Swapping side chains in an antibody against a DUF3846 protein

The surface this antibody covered on its target, a DUF3846 domain-containing protein, mixed oily and aromatic patches with acidic loops. Nothing was assayed: all structures and effects on binding were model predictions.

Target sequence: MFYVLINSKGIDIRESKKMLTLKEMQNLVGIEGEPAYIEVASYQSFSDKSITMICDEEFLMKECQPTCKTIEGTVIHGQVLIVGTNAKKDDFDLLTGEQVLIVRREVLLARLLRPR

Starting antibody: VH: EVKLLESGGGLVQPGGSQKLSCAASGFSLFFFRMSWVRQAPGKGLEWIGEINNIYRTINYTPSLKDKFIISRDNAKNTLYLQMSKVRSEDTALYYCARGHLGALRYWGQGTTLTVSS VL: DIVMTQAAFSNPVTLGTSASISCRSSKSFSNSKESKYFYWYLQKPGQSPQLLIYQLSERASGVPDRFSSSGSGTDFTLRISRVEAEDVGVYYCAQNFQRLITFGGGTKLEIK

Structure prediction before any mutation:
Amino acid sequence: MFYVLINSKGIDIRESKKMLTLKEMQNLVGIEGEPAYIEVASYQSFSDKSITMICDEEFLMKECQPTCKTIEGTVIHGQVLIVGTNAKKDDFDLLTGEQVLIVRREVLLARLLRPR
Amino acid sequence: EVKLLESGGGLVQPGGSQKLSCAASGFSLFFFRMSWVRQAPGKGLEWIGEINNIYRTINYTPSLKDKFIISRDNAKNTLYLQMSKVRSEDTALYYCARGHLGALRYWGQGTTLTVSS
Amino acid sequence: DIVMTQAAFSNPVTLGTSASISCRSSKSFSNSKESKYFYWYLQKPGQSPQLLIYQLSERASGVPDRFSSSGSGTDFTLRISRVEAEDVGVYYCAQNFQRLITFGGGTKLEIK
């Protein structure tokens, strides 16, 4: 089973046997060595409705690069965590290999055009 | 499609208690910050508080924390606002709202509480 | 509590001209990070509030580019270029510093 991290370097697919804890998710999304206050940035926007995108709620208040766009065009900065959700359960789930392929195909990457 | 439907308003005597509901559809309450906001007749918006179900935290406007209790029932996908010792100044339209990136992005139509004098 | 102050009415504007709505904060939002705890909402007559601007200057989905917002310190401004009849309503500023939301008193946009 998998989860996906997106950062300024691209898509990082990681294997895991157990679902991430809240603390682990906060650390994975965290910016500048601080655990994030995480938020669902994109809910049911993939063709598989159980795939969701998690970001740092306060990413605009921190020094971090653009990484993703939502389907509505919102640019998200910093590390983005992509996992599953179950709308019938109040829980996050790991992704299957098939869901990872959907993420790779459908995720909208953002690029910083103007480093000096 | 995100929908929020408030209910439980109506006429209440001064000093009484009331419980308002917000039925959510199109999403699970667990994954989102939810707020209550009220608006007295002819007045502005007043944020009462929020619940963040991922973190199991509840924050209130400090002056209101002894008056209101925010709670939820995940099985019914419903948010609640319990109030006690109501006064005439609690007469208002009560909204629930779903948070997104620090904003209140989705709002219900509200339910009216009227405190008789 | 952080108090947000707005005039109750804008100066009346002619359709197709620009309007400005001011908001003043009791807290100084003194750097670019803190200024992003700032928001604008519109409440049209008989409707629920709707989000216009989040995190100082970002337009919510479906908000036309004739709406813009800026500010720093204690002073914040919403500008509406080429005002249309559908822009009538009450505009609320808000802040959410430390996850506590306060709204301004609202400014009613008036058309001549």

Numbering runs sequentially along each chain. Residues marked heavy or light are the antibody's; all others are the target's. Each round was compared with the baseline, the best design so far.

Round 1 swapped heavy S to I at position 28 and G to I at 102, and light K to R at 36 and R to K at 99. The variant brought no predicted gain or loss. Heavy I28 gave up hydrogen bonds to Y43 and D90, while heavy I102 settled against E57 and E58, perhaps compensating. The baseline stayed.

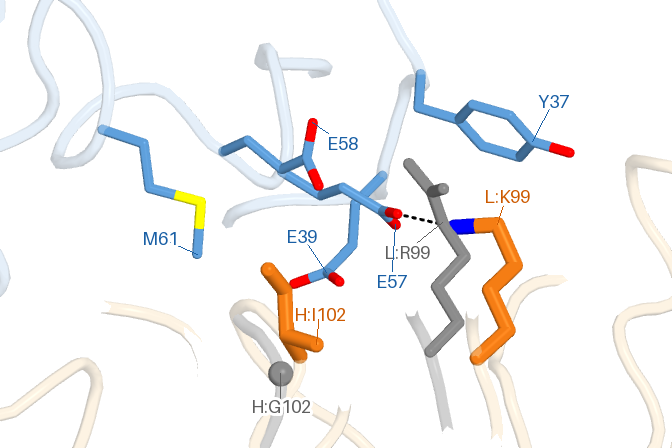
Light R99K and heavy G102I near the target's E39, E57 and E58, with old side chains gray, new ones orange and target residues blue. Only one of the repeated predictions is pictured each time, with dashes for its possible hydrogen bonds; the discussion ignores those that don't recur across predictions.

When round 2 put in light E to K at position 58, F to L at 97 and R to K at 99, predicted affinity fell. Light K99 formed salt bridges with E57 and E58, but light K58 left L60, and light Y37 lost its hydrogen bond to E58. The swaps were dropped.

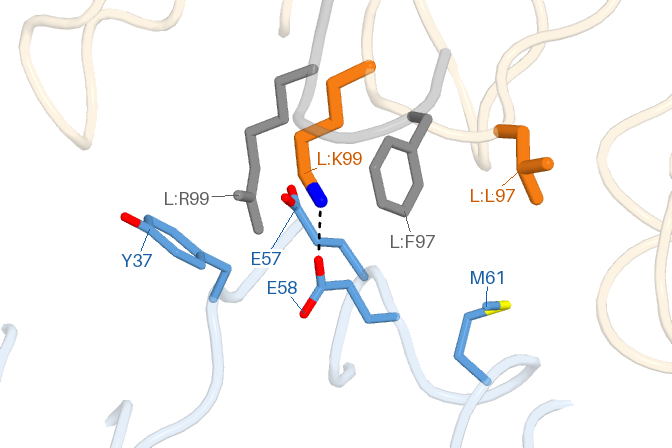
Light R99K and F97L with the target's Y37, E57 and E58.

In round 3, taking on heavy F to H at position 31, with light K to T at 33 and Q to L at 55, meant a predicted loss of binding. The more polar heavy H31 shifted from D91 and F92 toward V40 and Y43, and the short light T33 scarcely reached M61. None was kept.

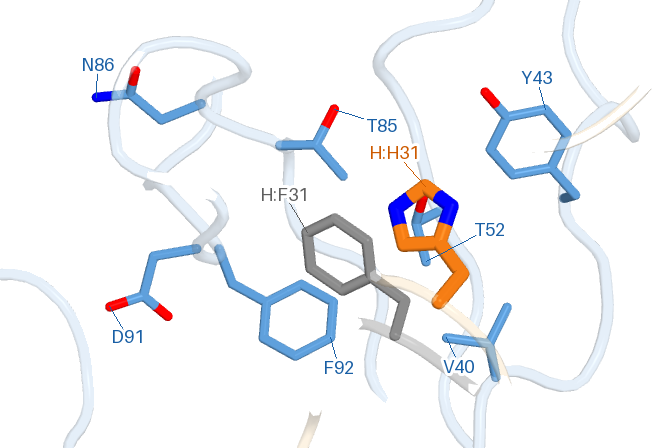
Heavy F31H among the target's V40, Y43, T85, D91 and F92.

Once round 4 swapped heavy R to K at position 33, M to I at 34 and G to S at 99, plus light K to N at 36, modelled recognition improved. Heavy K33 preserved the salt bridge to E57, and light N36 traded packing against L60 and M61 for a hydrogen bond to L60's backbone. The other two lay off the interface. No single swap could be credited, and all joined the baseline.

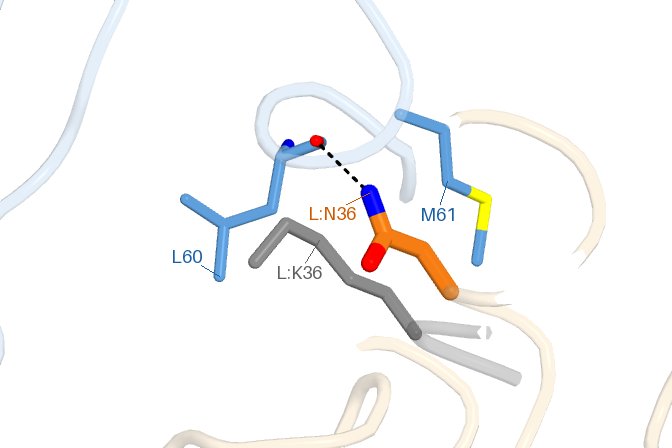
Light K36N beside the target's L60 and M61.

Round 5 tried heavy S to G at position 99 and L to F at 101, with light N to K at 36 and R to K at 99. Basically, this pushed predicted binding nowhere. Heavy F101 extended beyond F59 to C55 and E57, while light K36 returned to leaning on L60 and M61. The baseline stood.

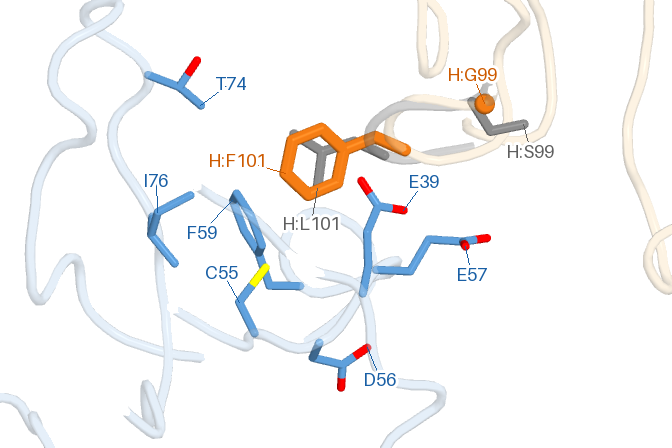
Heavy L101F and S99G with the target's E39, C55, E57 and F59.

Round 6's variant, with heavy F to L at position 30 and Y to A at 55, and light N to S at 36, was predicted to bind far worse and was dropped. Heavy Y55 had nestled among L22, Q26, Y37 and I38, hydrogen bonding to Q26 and the target's backbone. Alanine, lacking ring and hydroxyl, only grazed L22, a likely source of the damage.

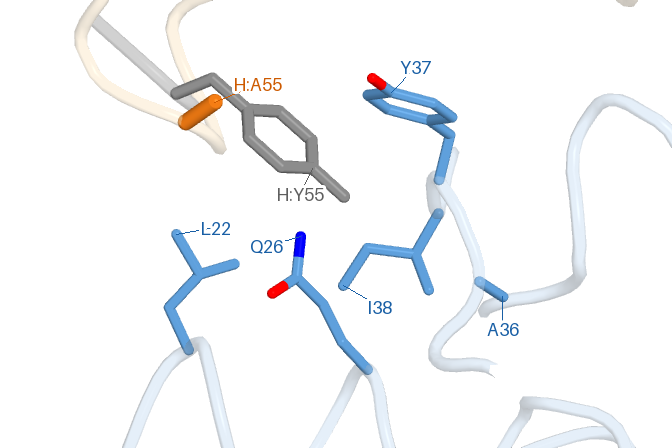
Heavy Y55A facing the target's L22, Q26, Y37 and I38.

When round 7 introduced heavy F to W at position 32, K to H at 33 and Y to F at 55, plus light R to M at 99, predicted affinity fell steeply. The model could not place this antibody reliably, so its contacts were unknown. Removing the charges that had paired with E57 and E58, and the hydroxyl of heavy Y55, may have contributed. The set was discarded.

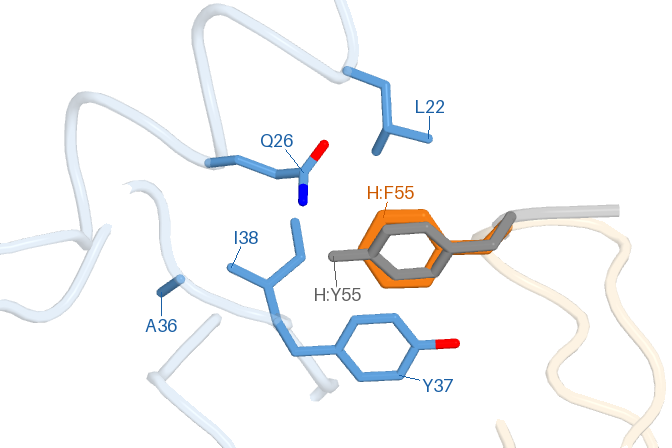
Heavy Y55F with the target's L22, Q26, Y37 and I38.

In round 8, adopting heavy G to Q at position 102, with light N to L at 36 and Y to L at 37, left predicted binding about unchanged. The leucines rested on L60 and M61, suggesting that this oily patch tolerated plain hydrocarbon, and heavy Q102 met E57. The baseline remained.

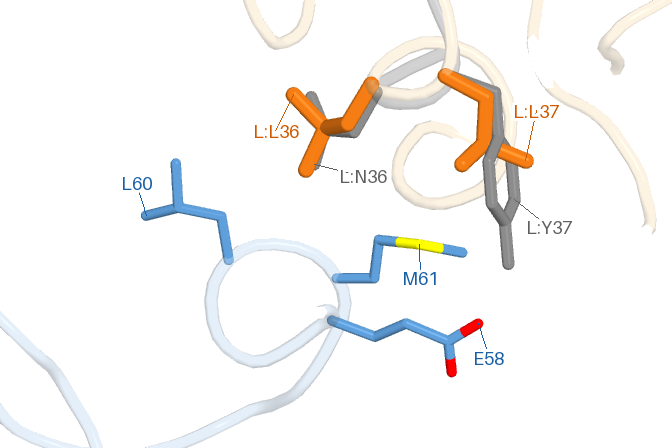
Light N36L and Y37L beside the target's L60 and M61.

With round 9's heavy I to W at position 54 and L to M at 101, and light K to E at 33 and R to N at 99, modelled recognition deteriorated sharply. Heavy W54 spread from F92 across L22, M25 and V40, but light N99 lost the salt bridge to E58 and light E33 slipped almost off M61. Extra packing did not rescue the set, which was dropped.

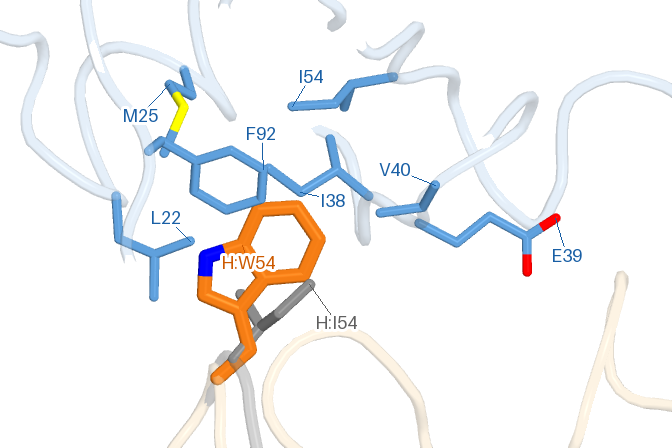
Heavy I54W among the target's L22, M25, I38, V40 and F92.

Round 10 combined heavy R to D at position 56 with light F to L at 97 and R to K at 99. This pushed predicted binding upward, making a new baseline. Light K99 paired with both E57 and E58, and light K33 with E63. Heavy D56 made no lasting contact, but both light swaps had appeared in round 2, so it or the changed baseline probably mattered.

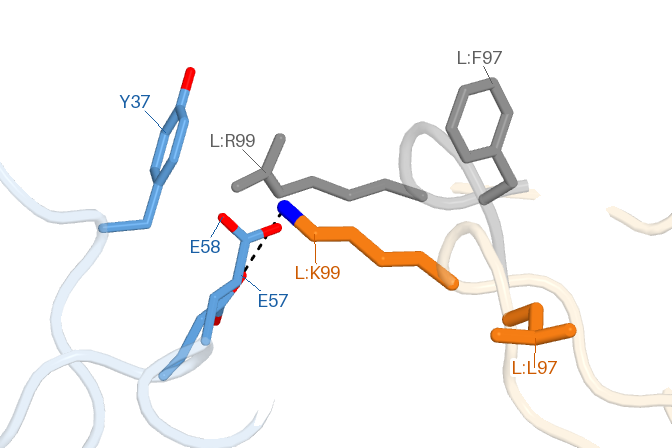
Light R99K and F97L with the target's E57 and E58.

Round 11's variant, with light S to E at position 35, S to T at 57 and E to K at 58, showed no predicted gain or loss. None of these positions held the target before or after, light E58 having already left L60. The baseline stayed.

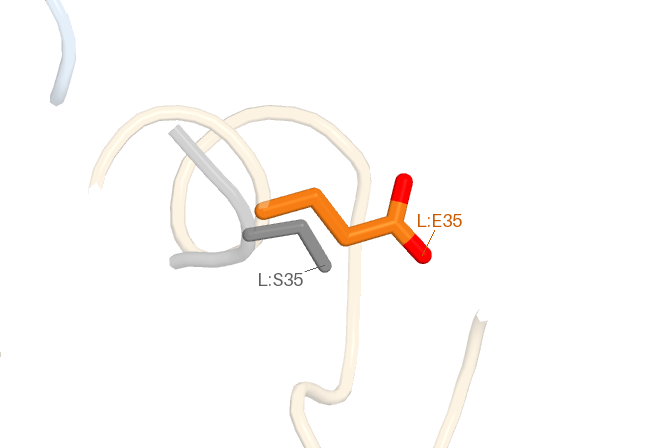
Light S35E, with no target residue near enough to draw.

When round 12 put in heavy F to Y at position 27, F to L at 30 and L to F at 101, predicted affinity dropped a long way. Heavy Y27 and L30 kept their partners and heavy F101 gained some, but heavy S28 lost its hydrogen bonds to Y43 and D90, hinting at a displaced loop. The swaps were discarded.

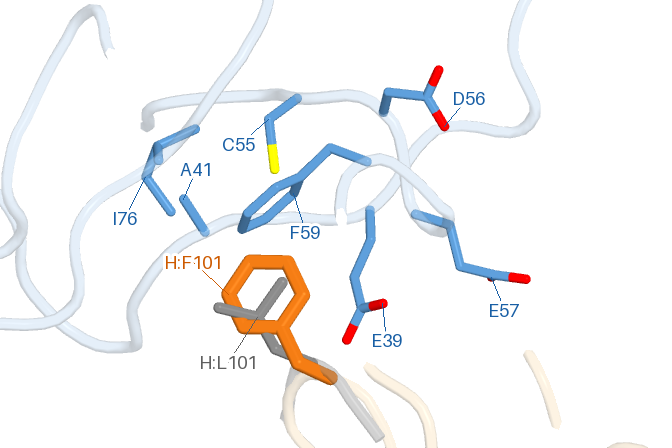
Heavy L101F with the target's A41, C55, F59 and I76.

In round 13, taking on heavy I to R at position 58 and A to P at 103, with light S to E at 30 and 35, gave a predicted improvement. None engaged the target directly, but heavy L101 now lay against A41, T74 and I76. The nearby proline may have shaped its loop, though no variant tested that alone. All were carried forward.

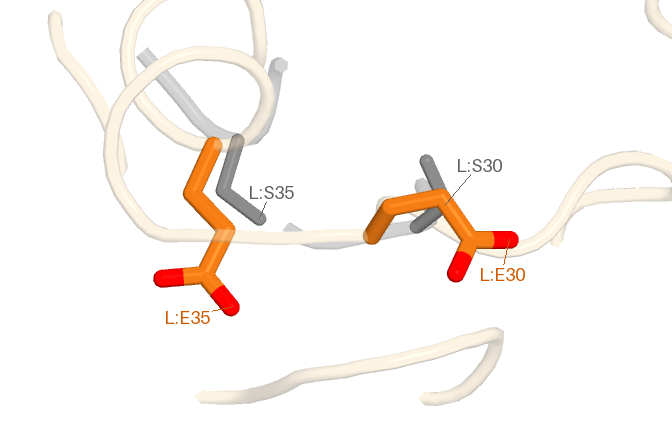
Light S35E and S30E, with no target residue near enough to draw.

Once round 14 swapped heavy K to R at position 33, and light N to Y at 36 and K to Y at 99, modelled recognition deteriorated. Heavy R33 and light Y36 kept their partners. Light Y99 replaced salt bridges to E57 and E58 with hydrogen bonds, probably a poorer match for paired acids. None was kept.

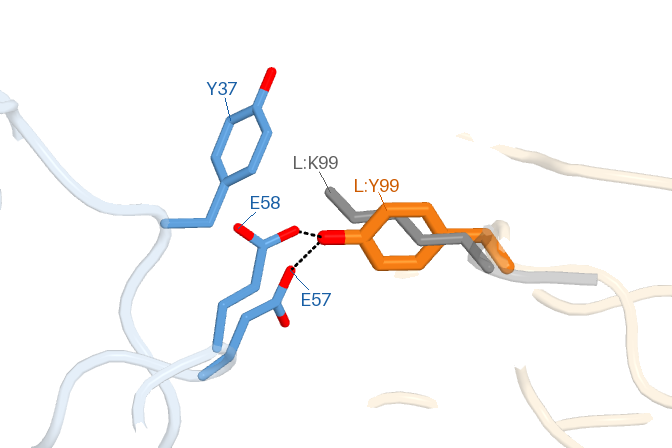
Light K99Y facing the target's E57 and E58.

Round 15 tried heavy F to N at position 30 and F to Y at 32, with light K to I at 33 and Y to M at 37. Basically, this pushed predicted binding far downward. Heavy N30 gained hydrogen bonds to D90, but heavy Y32 and F31 came away from Y43, and uncharged light I33 lost the salt bridge to E63. The baseline stood.

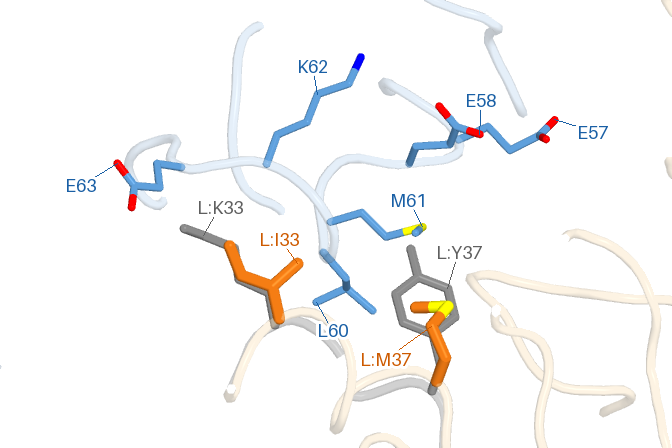
Light K33I and Y37M near the target's L60, M61 and E63.

Round 16's variant, with heavy F to L at position 31 and L to F at 101, and light Y to Q at 54, was predicted to bind worse and was dropped. The smaller heavy L31 lost D91, and light Q54 gave up the hydrogen bond to T74. Heavy F101 reached C55 and F59, evidently without making up for this.

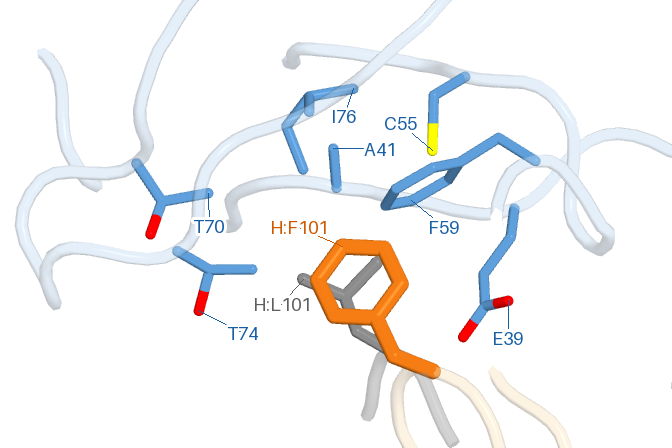
Heavy L101F with the target's A41, C55, F59, T74 and I76.

When round 17 introduced heavy F to Y at position 27 and Y to D at 55, with light E to D at 34 and Y to F at 54, predicted affinity fell. Heavy Y27 added a hydrogen bond to T85, but heavy D55 retained only L22, light D34 hardly reached M61, and light F54 had no hydroxyl for T74. These too were dropped.

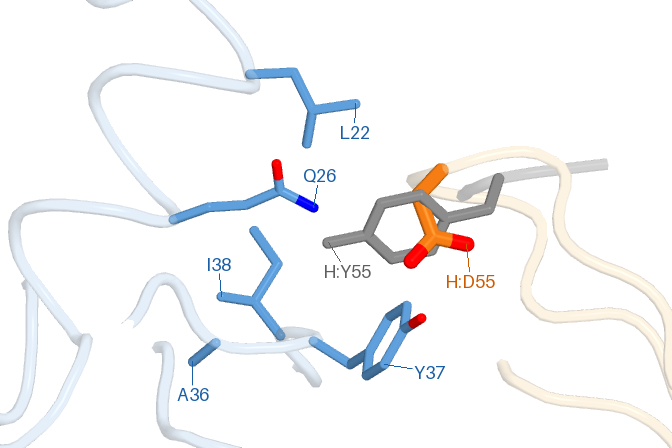
Heavy Y55D facing the target's L22, Q26, Y37 and I38.

The best design was therefore round 13's, which also carried the swaps of rounds 4 and 10. It had a confidently modelled interface and was predicted to bind far better than the start.

Final antibody: VH: EVKLLESGGGLVQPGGSQKLSCAASGFSLFFFKISWVRQAPGKGLEWIGEINNIYDTRNYTPSLKDKFIISRDNAKNTLYLQMSKVRSEDTALYYCARSHLGPLRYWGQGTTLTVSS VL: DIVMTQAAFSNPVTLGTSASISCRSSKSFENSKEENYFYWYLQKPGQSPQLLIYQLSERASGVPDRFSSSGSGTDFTLRISRVEAEDVGVYYCAQNLQKLITFGGGTKLEIK

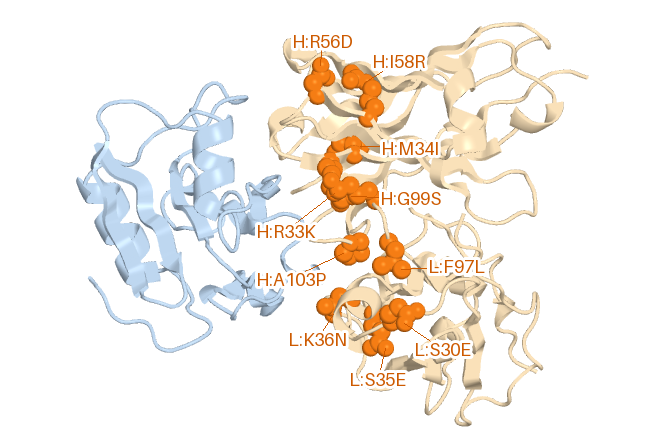
The final complex, target pale blue and antibody pale orange, with side chains changed from the start as orange spheres.

Since swaps always came in groups, preferences at single positions remained inferences. The predictions favored phenylalanines at heavy 27 and 30 to 32, against the surface around V40, Y43, D90 and F92, and tyrosine at heavy 55, offering a ring and a hydroxyl near L22 and I38. They favored positive charge facing the acids: heavy 33 toward E57, light 99 toward E57 and E58, and light 33 toward E63. Leucine sufficed at heavy 101, tyrosine at light 54 suited T74, and light 36 tolerated variety.

The changes to avoid were shrinking or altering the heavy chain's aromatic anchors, removing those positive charges, and adding bulk merely for more contact. Most of the swaps kept lay off the interface, so the predictions favored preserving the anchors while tuning the residues around them.